# Side-chain swaps in a minibinder against UPF0235 protein E3J70_07340

The starting design is a 78-residue helical minibinder with no reliably predicted position on its target, the UPF0235 protein E3J70_07340 from a Candidatus Heimdallarchaeota archaeon. All structures and binding effects described here are computed, and none is measured.

Target: MVLRDTISESENNVVLQLQVKPNSKKQEIIVDSFDKKITVFVKAQPDKGKANKELLKFMAKILEKTTSDISIVAGQTSRDKTIIVRNDSKQNVERKILEFERQ

Starting design: QIEARFREAAEEFAEKNLDEDEEGDEEQLEAYVIFLMHQYEQVRKNGYRDLPKFMSPDDVRELQKILQKLLIEDALQQ

The predicted pose of the binder on its target:
Amino acid sequence: MVLRDTISESENNVVLQLQVKPNSKKQEIIVDSFDKKITVFVKAQPDKGKANKELLKFMAKILEKTTSDISIVAGQTSRDKTIIVRNDSKQNVERKILEFERQ
Amino acid sequence: QIEARFREAAEEFAEKNLDEDEEGDEEQLEAYVIFLMHQYEQVRKNGYRDLPKFMSPDDVRELQKILQKLLIEDALQQ
């Protein structure tokens, strides 16, 4: 299960901690319940901006939101990133991530 | 009331930390404020023991000083 620190709520918004791995063959999201980590693989090179843009589009697809609903607030140049998902709940975000991962 | 005052401080702090290419981006500014309010809530609930992983210790210390100042001011007004 995803830890409190990995997915948190603030009012009507969700704070999500991710580890991002660029240069992957395909986009995927993996939840490691033992290590309590969410890893997102993107195809873009770690070039500034490209991997982040792909990450936001992929997360929007997973969470059934638009990219304007999702912002990176920490770790812009790091693999360890924090994003904000607006107008959602911890329970709904967790459910959608797990459902997507198990497909 | 103290939450609203902290939100004002968080807005000022977030504006100071915007990158040049983020200037005028209301969505990004809002995201930073949401994140800072989240950190405020974590500090209130958990204290210093669960420091935010993304923020420097100096930034965390500054936010806690602001919170302590506001709590003292509220007590003096009552």

Each design makes one or two swaps in the incumbent, meaning the best binder so far, and is compared with it.

## Design 1: A to V at position 31, E to Q at position 41

How do these swaps change predicted affinity for the target?

Result: They probably lower it. Both lie in the binder's second helix, where one adds a branched side chain and the other removes a negative charge. The binder has no dependable pose before or after, so contacts cannot explain the loss. Neither swap is kept.

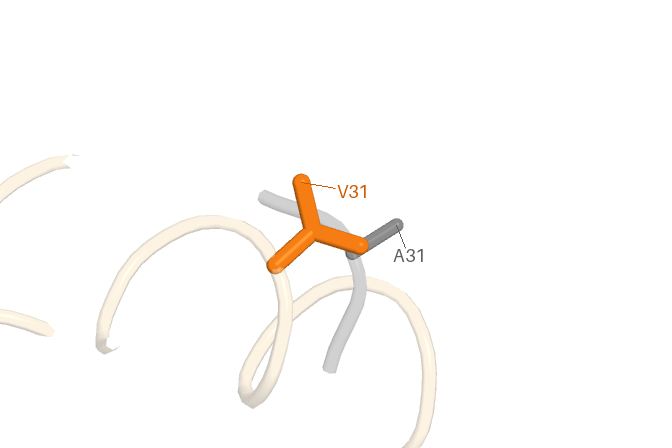
A to V at position 31, with the old binder overlaid on the new pose, the old side chain gray and the new one orange; target residues, blue in close-ups, are too distant to appear. Here and below, any dashes link polar atoms that lie close in one sampled model; the discussion ignores those that don't recur across predictions.

## Design 2: A to V at position 31

What is the likely effect of this swap alone?

Result: Likely a loss in binding. The placement remains uncertain, but valine is evidently unfavorable even without the swap at position 41. Its branching suits helices less well than alanine does, which may contribute. The starting design remains the incumbent.

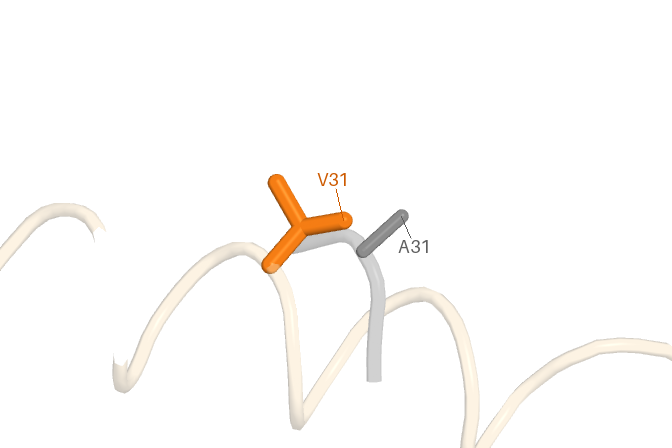
A to V at position 31, with the old binder overlaid on the new pose and no target residue near enough to draw.

## Design 3: E to Y at position 27, F to T at position 35

Do these swaps make for a weaker predicted binder?

Result: Yes, a weaker one is predicted. The second helix gains an aromatic ring at one site and loses one at another. No trustworthy pose emerges and the two effects cannot be separated. Both swaps are dropped.

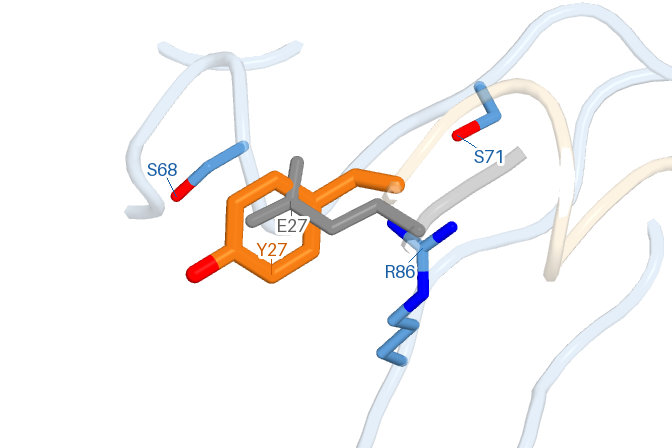
E to Y at position 27, shown with target S68, S71 and R86.

## Design 4: A to Y at position 31, F to I at position 35

Would the binder be expected to bind better or worse after these swaps?

Result: Worse, according to the prediction. These sites are one helical turn apart, so the pair shifts aromatic bulk along the same face. The binder still finds no definite site, leaving the cause open, and the incumbent stays.

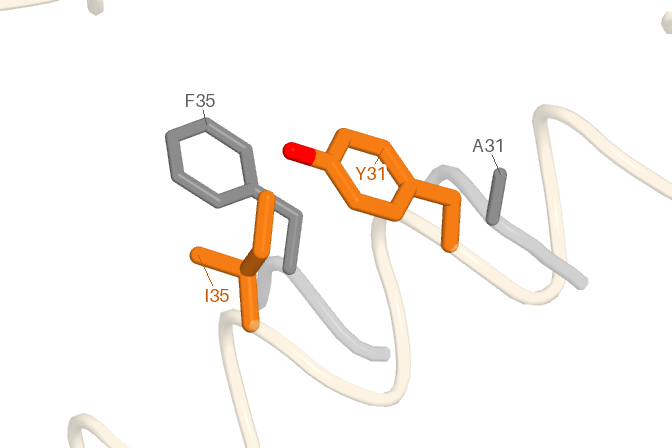
F to I at position 35 and A to Y at position 31, with the old binder overlaid on the new pose and no target residue within drawing range.

## Design 5: E to G at position 27, I to T at position 34

Would these swaps disrupt predicted binding?

Result: No, computed binding looks undisturbed. The second helix loses an acidic side chain and trades a hydrophobic one for a polar one. With neither version reliably docked, this says little about what an interface would need there. The swaps are not carried forward.

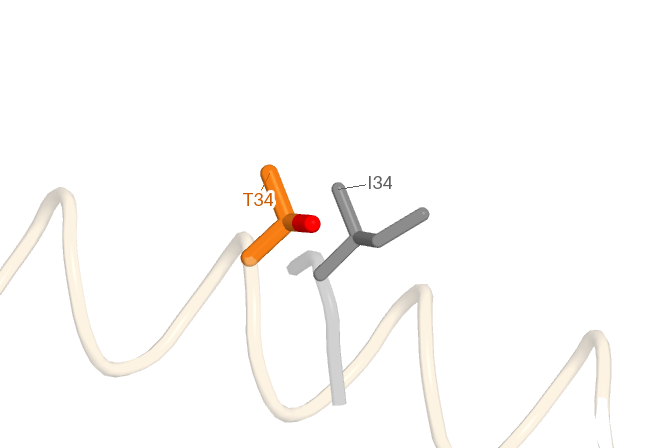
I to T at position 34, with the old binder overlaid on the new pose and no target residue close enough to show.

## Design 6: E to F at position 30

Does this swap weaken or strengthen the modelled association?

Result: It weakens it in the model. An aromatic ring replaces a negative charge on the second helix without settling the binder onto the target, so there are no reliable contacts to interpret. E30 is retained.

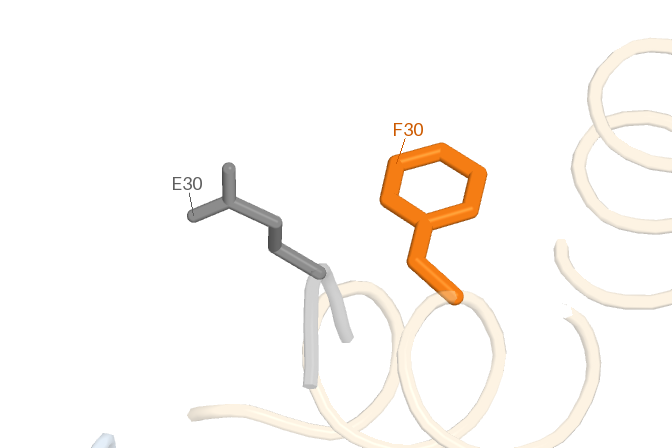
E to F at position 30, with the old binder overlaid on the new pose and no target residue nearby to draw.

## Design 7: F to N at position 35

How does this swap change predicted affinity?

Result: It probably lowers it. The pose is again unresolved. All three designs replacing the binder's F35 have fared worse, which suggests that its ring is useful, although only this one tests the position alone. F35 stays.

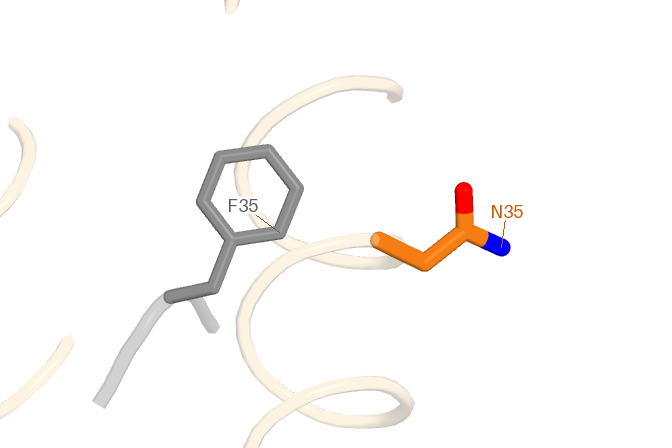
F to N at position 35, with the old binder overlaid on the new pose and no target residue near enough to appear.

## Design 8: A to N at position 31, I to L at position 34

What is the likely effect of this pair?

Result: Likely a loss in binding. One swap adds a polar amide to the second helix and the other reshapes a hydrophobic side chain. The placement is too uncertain to show which matters, and the starting design is still the incumbent.

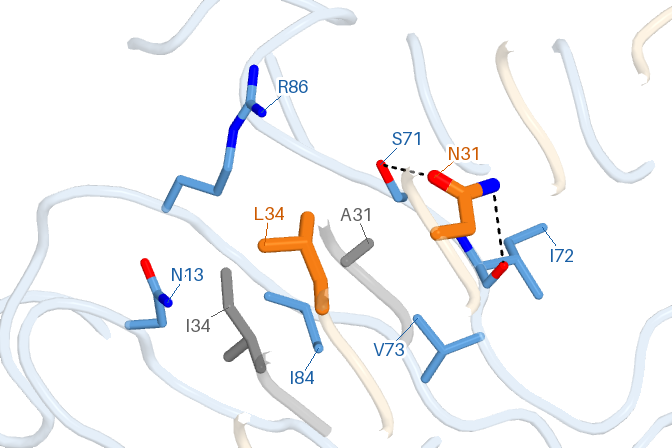
A to N at position 31 and I to L at position 34, shown with target N13, S71, I72, V73, I84 and R86.

## Design 9: H to F at position 38

Does this swap make for a weaker predicted binder?

Result: No, the prediction is in fact for a stronger one. The previously unplaced binder now adopts a defined pose, with F38 on its second helix resting against the target's strand residues S8, S10 and V15.

Phenylalanine keeps a flat ring but lacks histidine's polar nitrogens, so it is easier to bury. It plausibly suits a patch formed by a valine and two small serines, anchoring the helix there. This design becomes the incumbent.

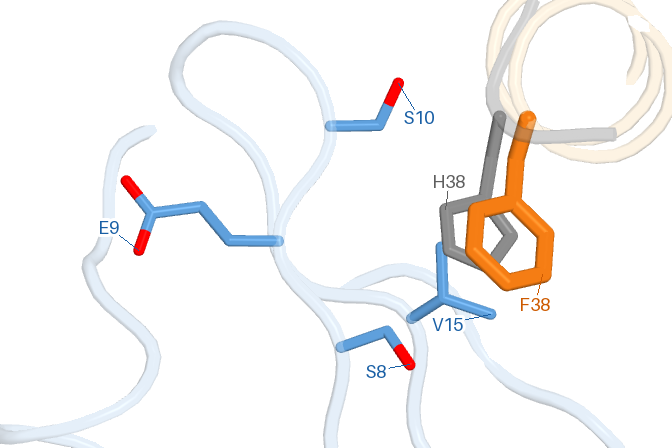
H to F at position 38, shown with target S8, E9, S10 and V15.

## Design 10: K to E at position 16, E to D at position 27

Would the binder be expected to bind better or worse after these swaps?

Result: Better, by the prediction. Position 16, on the first helix, makes no lasting target contact with either charge. On the second helix, E27 lies against target S68 and has a backbone hydrogen bond with target R86. The shorter D27 keeps that bond and leans on R86 instead of S68.

An acidic group suits an arginine neighbor, but the charge reversal at position 16 could also help indirectly, so neither swap earns the credit alone. Both are carried forward.

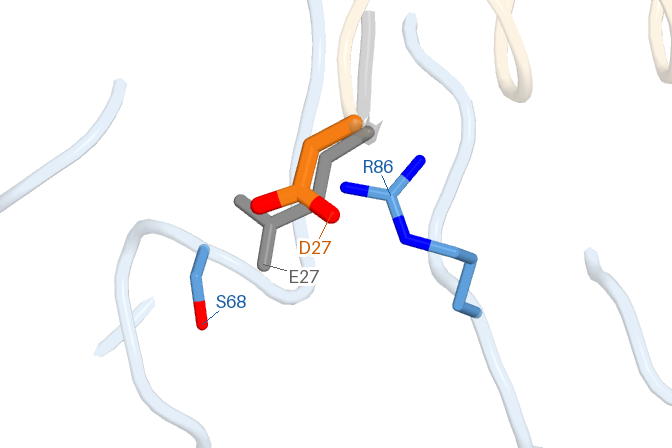
E to D at position 27, shown with target S68 and R86.

## Design 11: F to W at position 13, M to R at position 37

Would these swaps disrupt predicted binding?

Result: No, they are predicted to enhance it. Neither old side chain touches the target consistently. Now the larger W13 reaches from the first helix to target V73, while R37 on the second helix just brushes target E11.

The pose also shifts. Binder D59 gains a hydrogen bond to the backbone of target G75, and binder E41 loses one to target S10. Binder E3 and E41 no longer sit close to the like-charged target E11. Added hydrophobic contact and reduced repulsion could both contribute, and the two swaps enter the incumbent together.

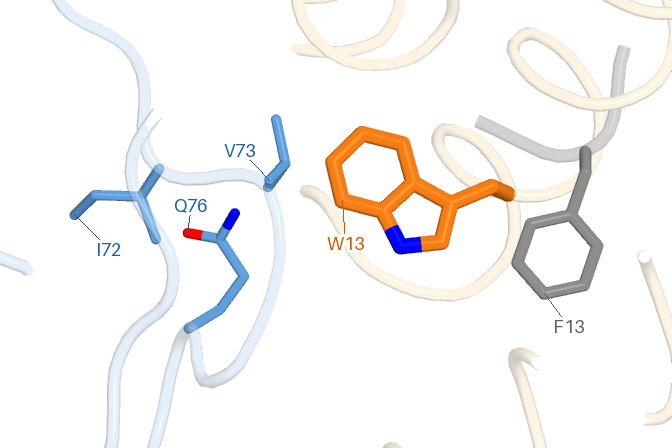
F to W at position 13, with the old binder overlaid on the new pose, shown with target I72, V73 and Q76.

## Design 12: D to S at position 27

Does this swap weaken or strengthen the modelled association?

Result: Neither, as modelled. In the incumbent, D27 lies against target R86 and forms both a salt bridge and a backbone hydrogen bond with it. Serine keeps only the backbone bond.

The salt bridge therefore seems dispensable, perhaps because pairing charges near water barely repays the cost of partly dehydrating them. With nothing gained, D27 stays.

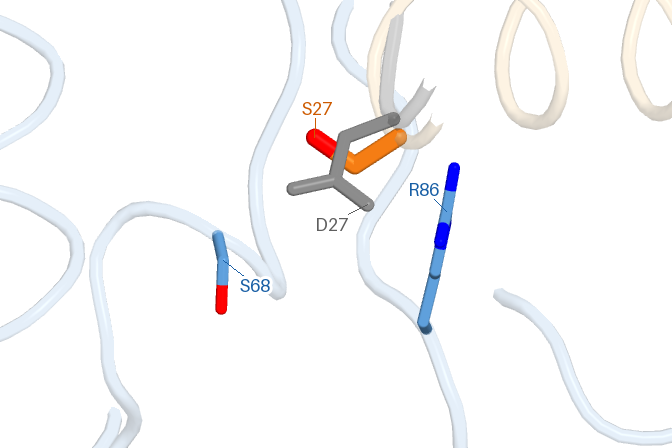
D to S at position 27, shown with target S68 and R86.

## Design 13: P to G at position 52

How does this swap change predicted affinity?

Result: It probably raises it. P52, in a binder loop, only grazes target Q17, and G52 makes no persistent contact, so direct contacts do not explain the gain. Exchanging rigid proline for flexible glycine may let the neighboring loop residues settle more comfortably. This design is the new incumbent.

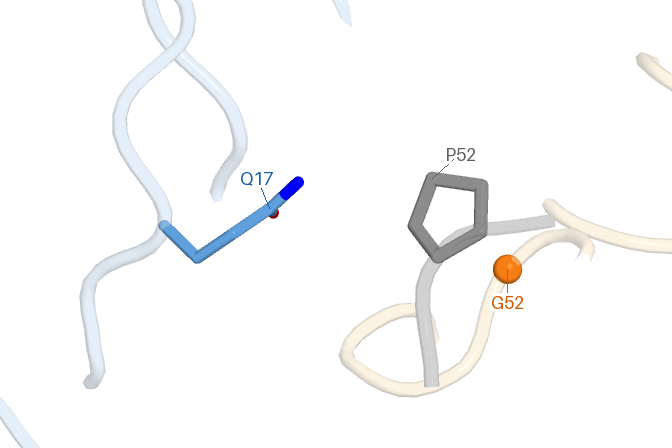
P to G at position 52, shown with target Q17.

## Design 14: I to L at position 34

What is the likely effect of this swap alone?

Result: Likely a loss in binding. From the second helix, I34 touches target N13, I84 and R86, whereas L34 reaches only I84. Binder D27 also loses its side-chain contacts with R86, and binder A31 parts from I84.

New contacts from binder W13, F35 and F54 to target Q76, V15 and T6, respectively, apparently do not compensate. Leucine and isoleucine are the same size but branch differently, so shape seems to matter in this pose. I34 is retained.

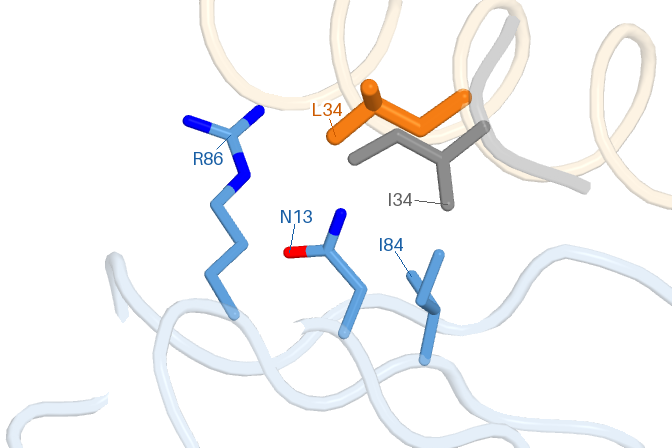
I to L at position 34, shown with target N13, I84 and R86.

## Design 15: A to N at position 31

Does this swap alone make for a weaker predicted binder?

Result: Yes, a far weaker one is predicted. A31 sits against target I84. N31 keeps that contact, touches target S71 and forms hydrogen bonds with S71 and R86. Meanwhile binder D27 loses its salt bridge and packing with R86. Binder W13 trades packing against target V73 for a hydrogen bond to its backbone and contact with A74, and binder D21 pairs with target K53.

Extra polar bonds do not ensure a better fit. A larger side chain here may crowd the helix against the target's strands, which would be consistent with the earlier designs carrying valine, tyrosine or asparagine, though their poses are uncertain. A31 stays.

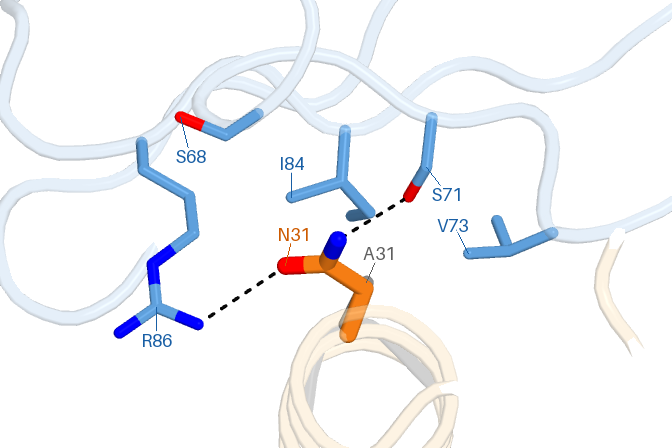
A to N at position 31, shown with target S68, S71, V73, I84 and R86.

## Design 16: S to D at position 56

Would the binder be expected to bind better or worse after this swap?

Result: Worse, the prediction suggests. S56, in a binder loop, lightly touches target S78 and D80, while D56 brushes only S78. Repulsion from the acidic D80 is a plausible cause.

Farther away, binder I34 loses contact with target R86, and binder R37 loses a salt bridge that the incumbent makes with target E11. Binder W13 again exchanges its packing against V73 for a backbone hydrogen bond and contact with A74. The swap is dropped.

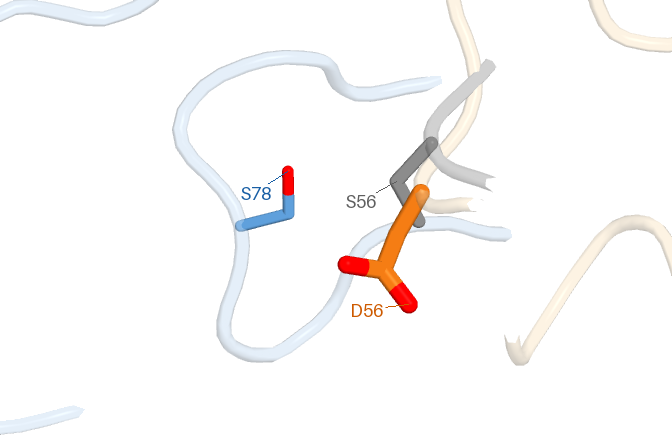
S to D at position 56, shown with target S78.

## The overall best design

Design 13 is the best, with a well-defined computed interface and far better predicted binding than the start. It carries F to W at position 13, K to E at position 16, E to D at position 27, M to R at position 37, H to F at position 38 and P to G at position 52.

Final design: QIEARFREAAEEWAEENLDEDEEGDEDQLEAYVIFLRFQYEQVRKNGYRDLGKFMSPDDVRELQKILQKLLIEDALQQ

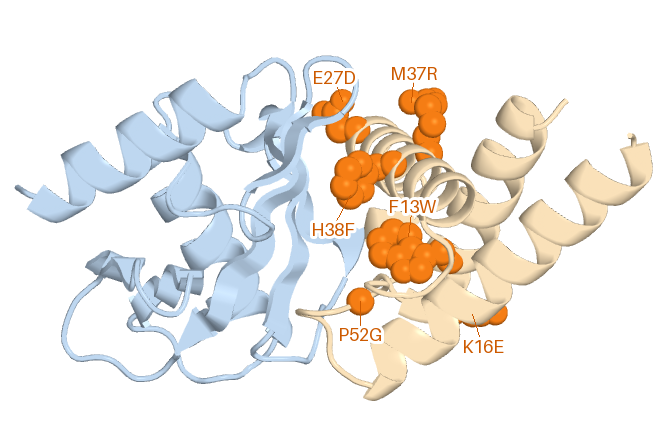
The whole final complex, with the target pale blue, the binder pale orange and side chains that differ from the start as orange spheres.

## What this target wants from a binder

The predictions favor a largely hydrophobic helix face laid across the target's strands. Binder F38, over target S8, S10 and V15, has the clearest support as an anchor. Beside it, the predictions favor a small alanine at position 31 against I84, isoleucine at 34 against N13, I84 and R86, and phenylalanine at 35 against V73, T82 and I84. Binder Y32 and W13 add aromatic cover for target V73.

Polar contacts surround this core. Binder D27 and E30 pair with target R86, R37 with E11, and K53 with D5, while Q28 and D59 hydrogen-bond to the backbones of target I72 and G75. Most are not tested individually, and position 27 accepts serine about as well as aspartate. In the binder's loop, F54 rests against target D5 and Q17, and glycine is favored over proline at position 52.

The predictions argue against enlarging binder position 31, reshaping I34 to leucine, removing the ring at 35, replacing E30 with phenylalanine, or placing an acid at 56 near target D80.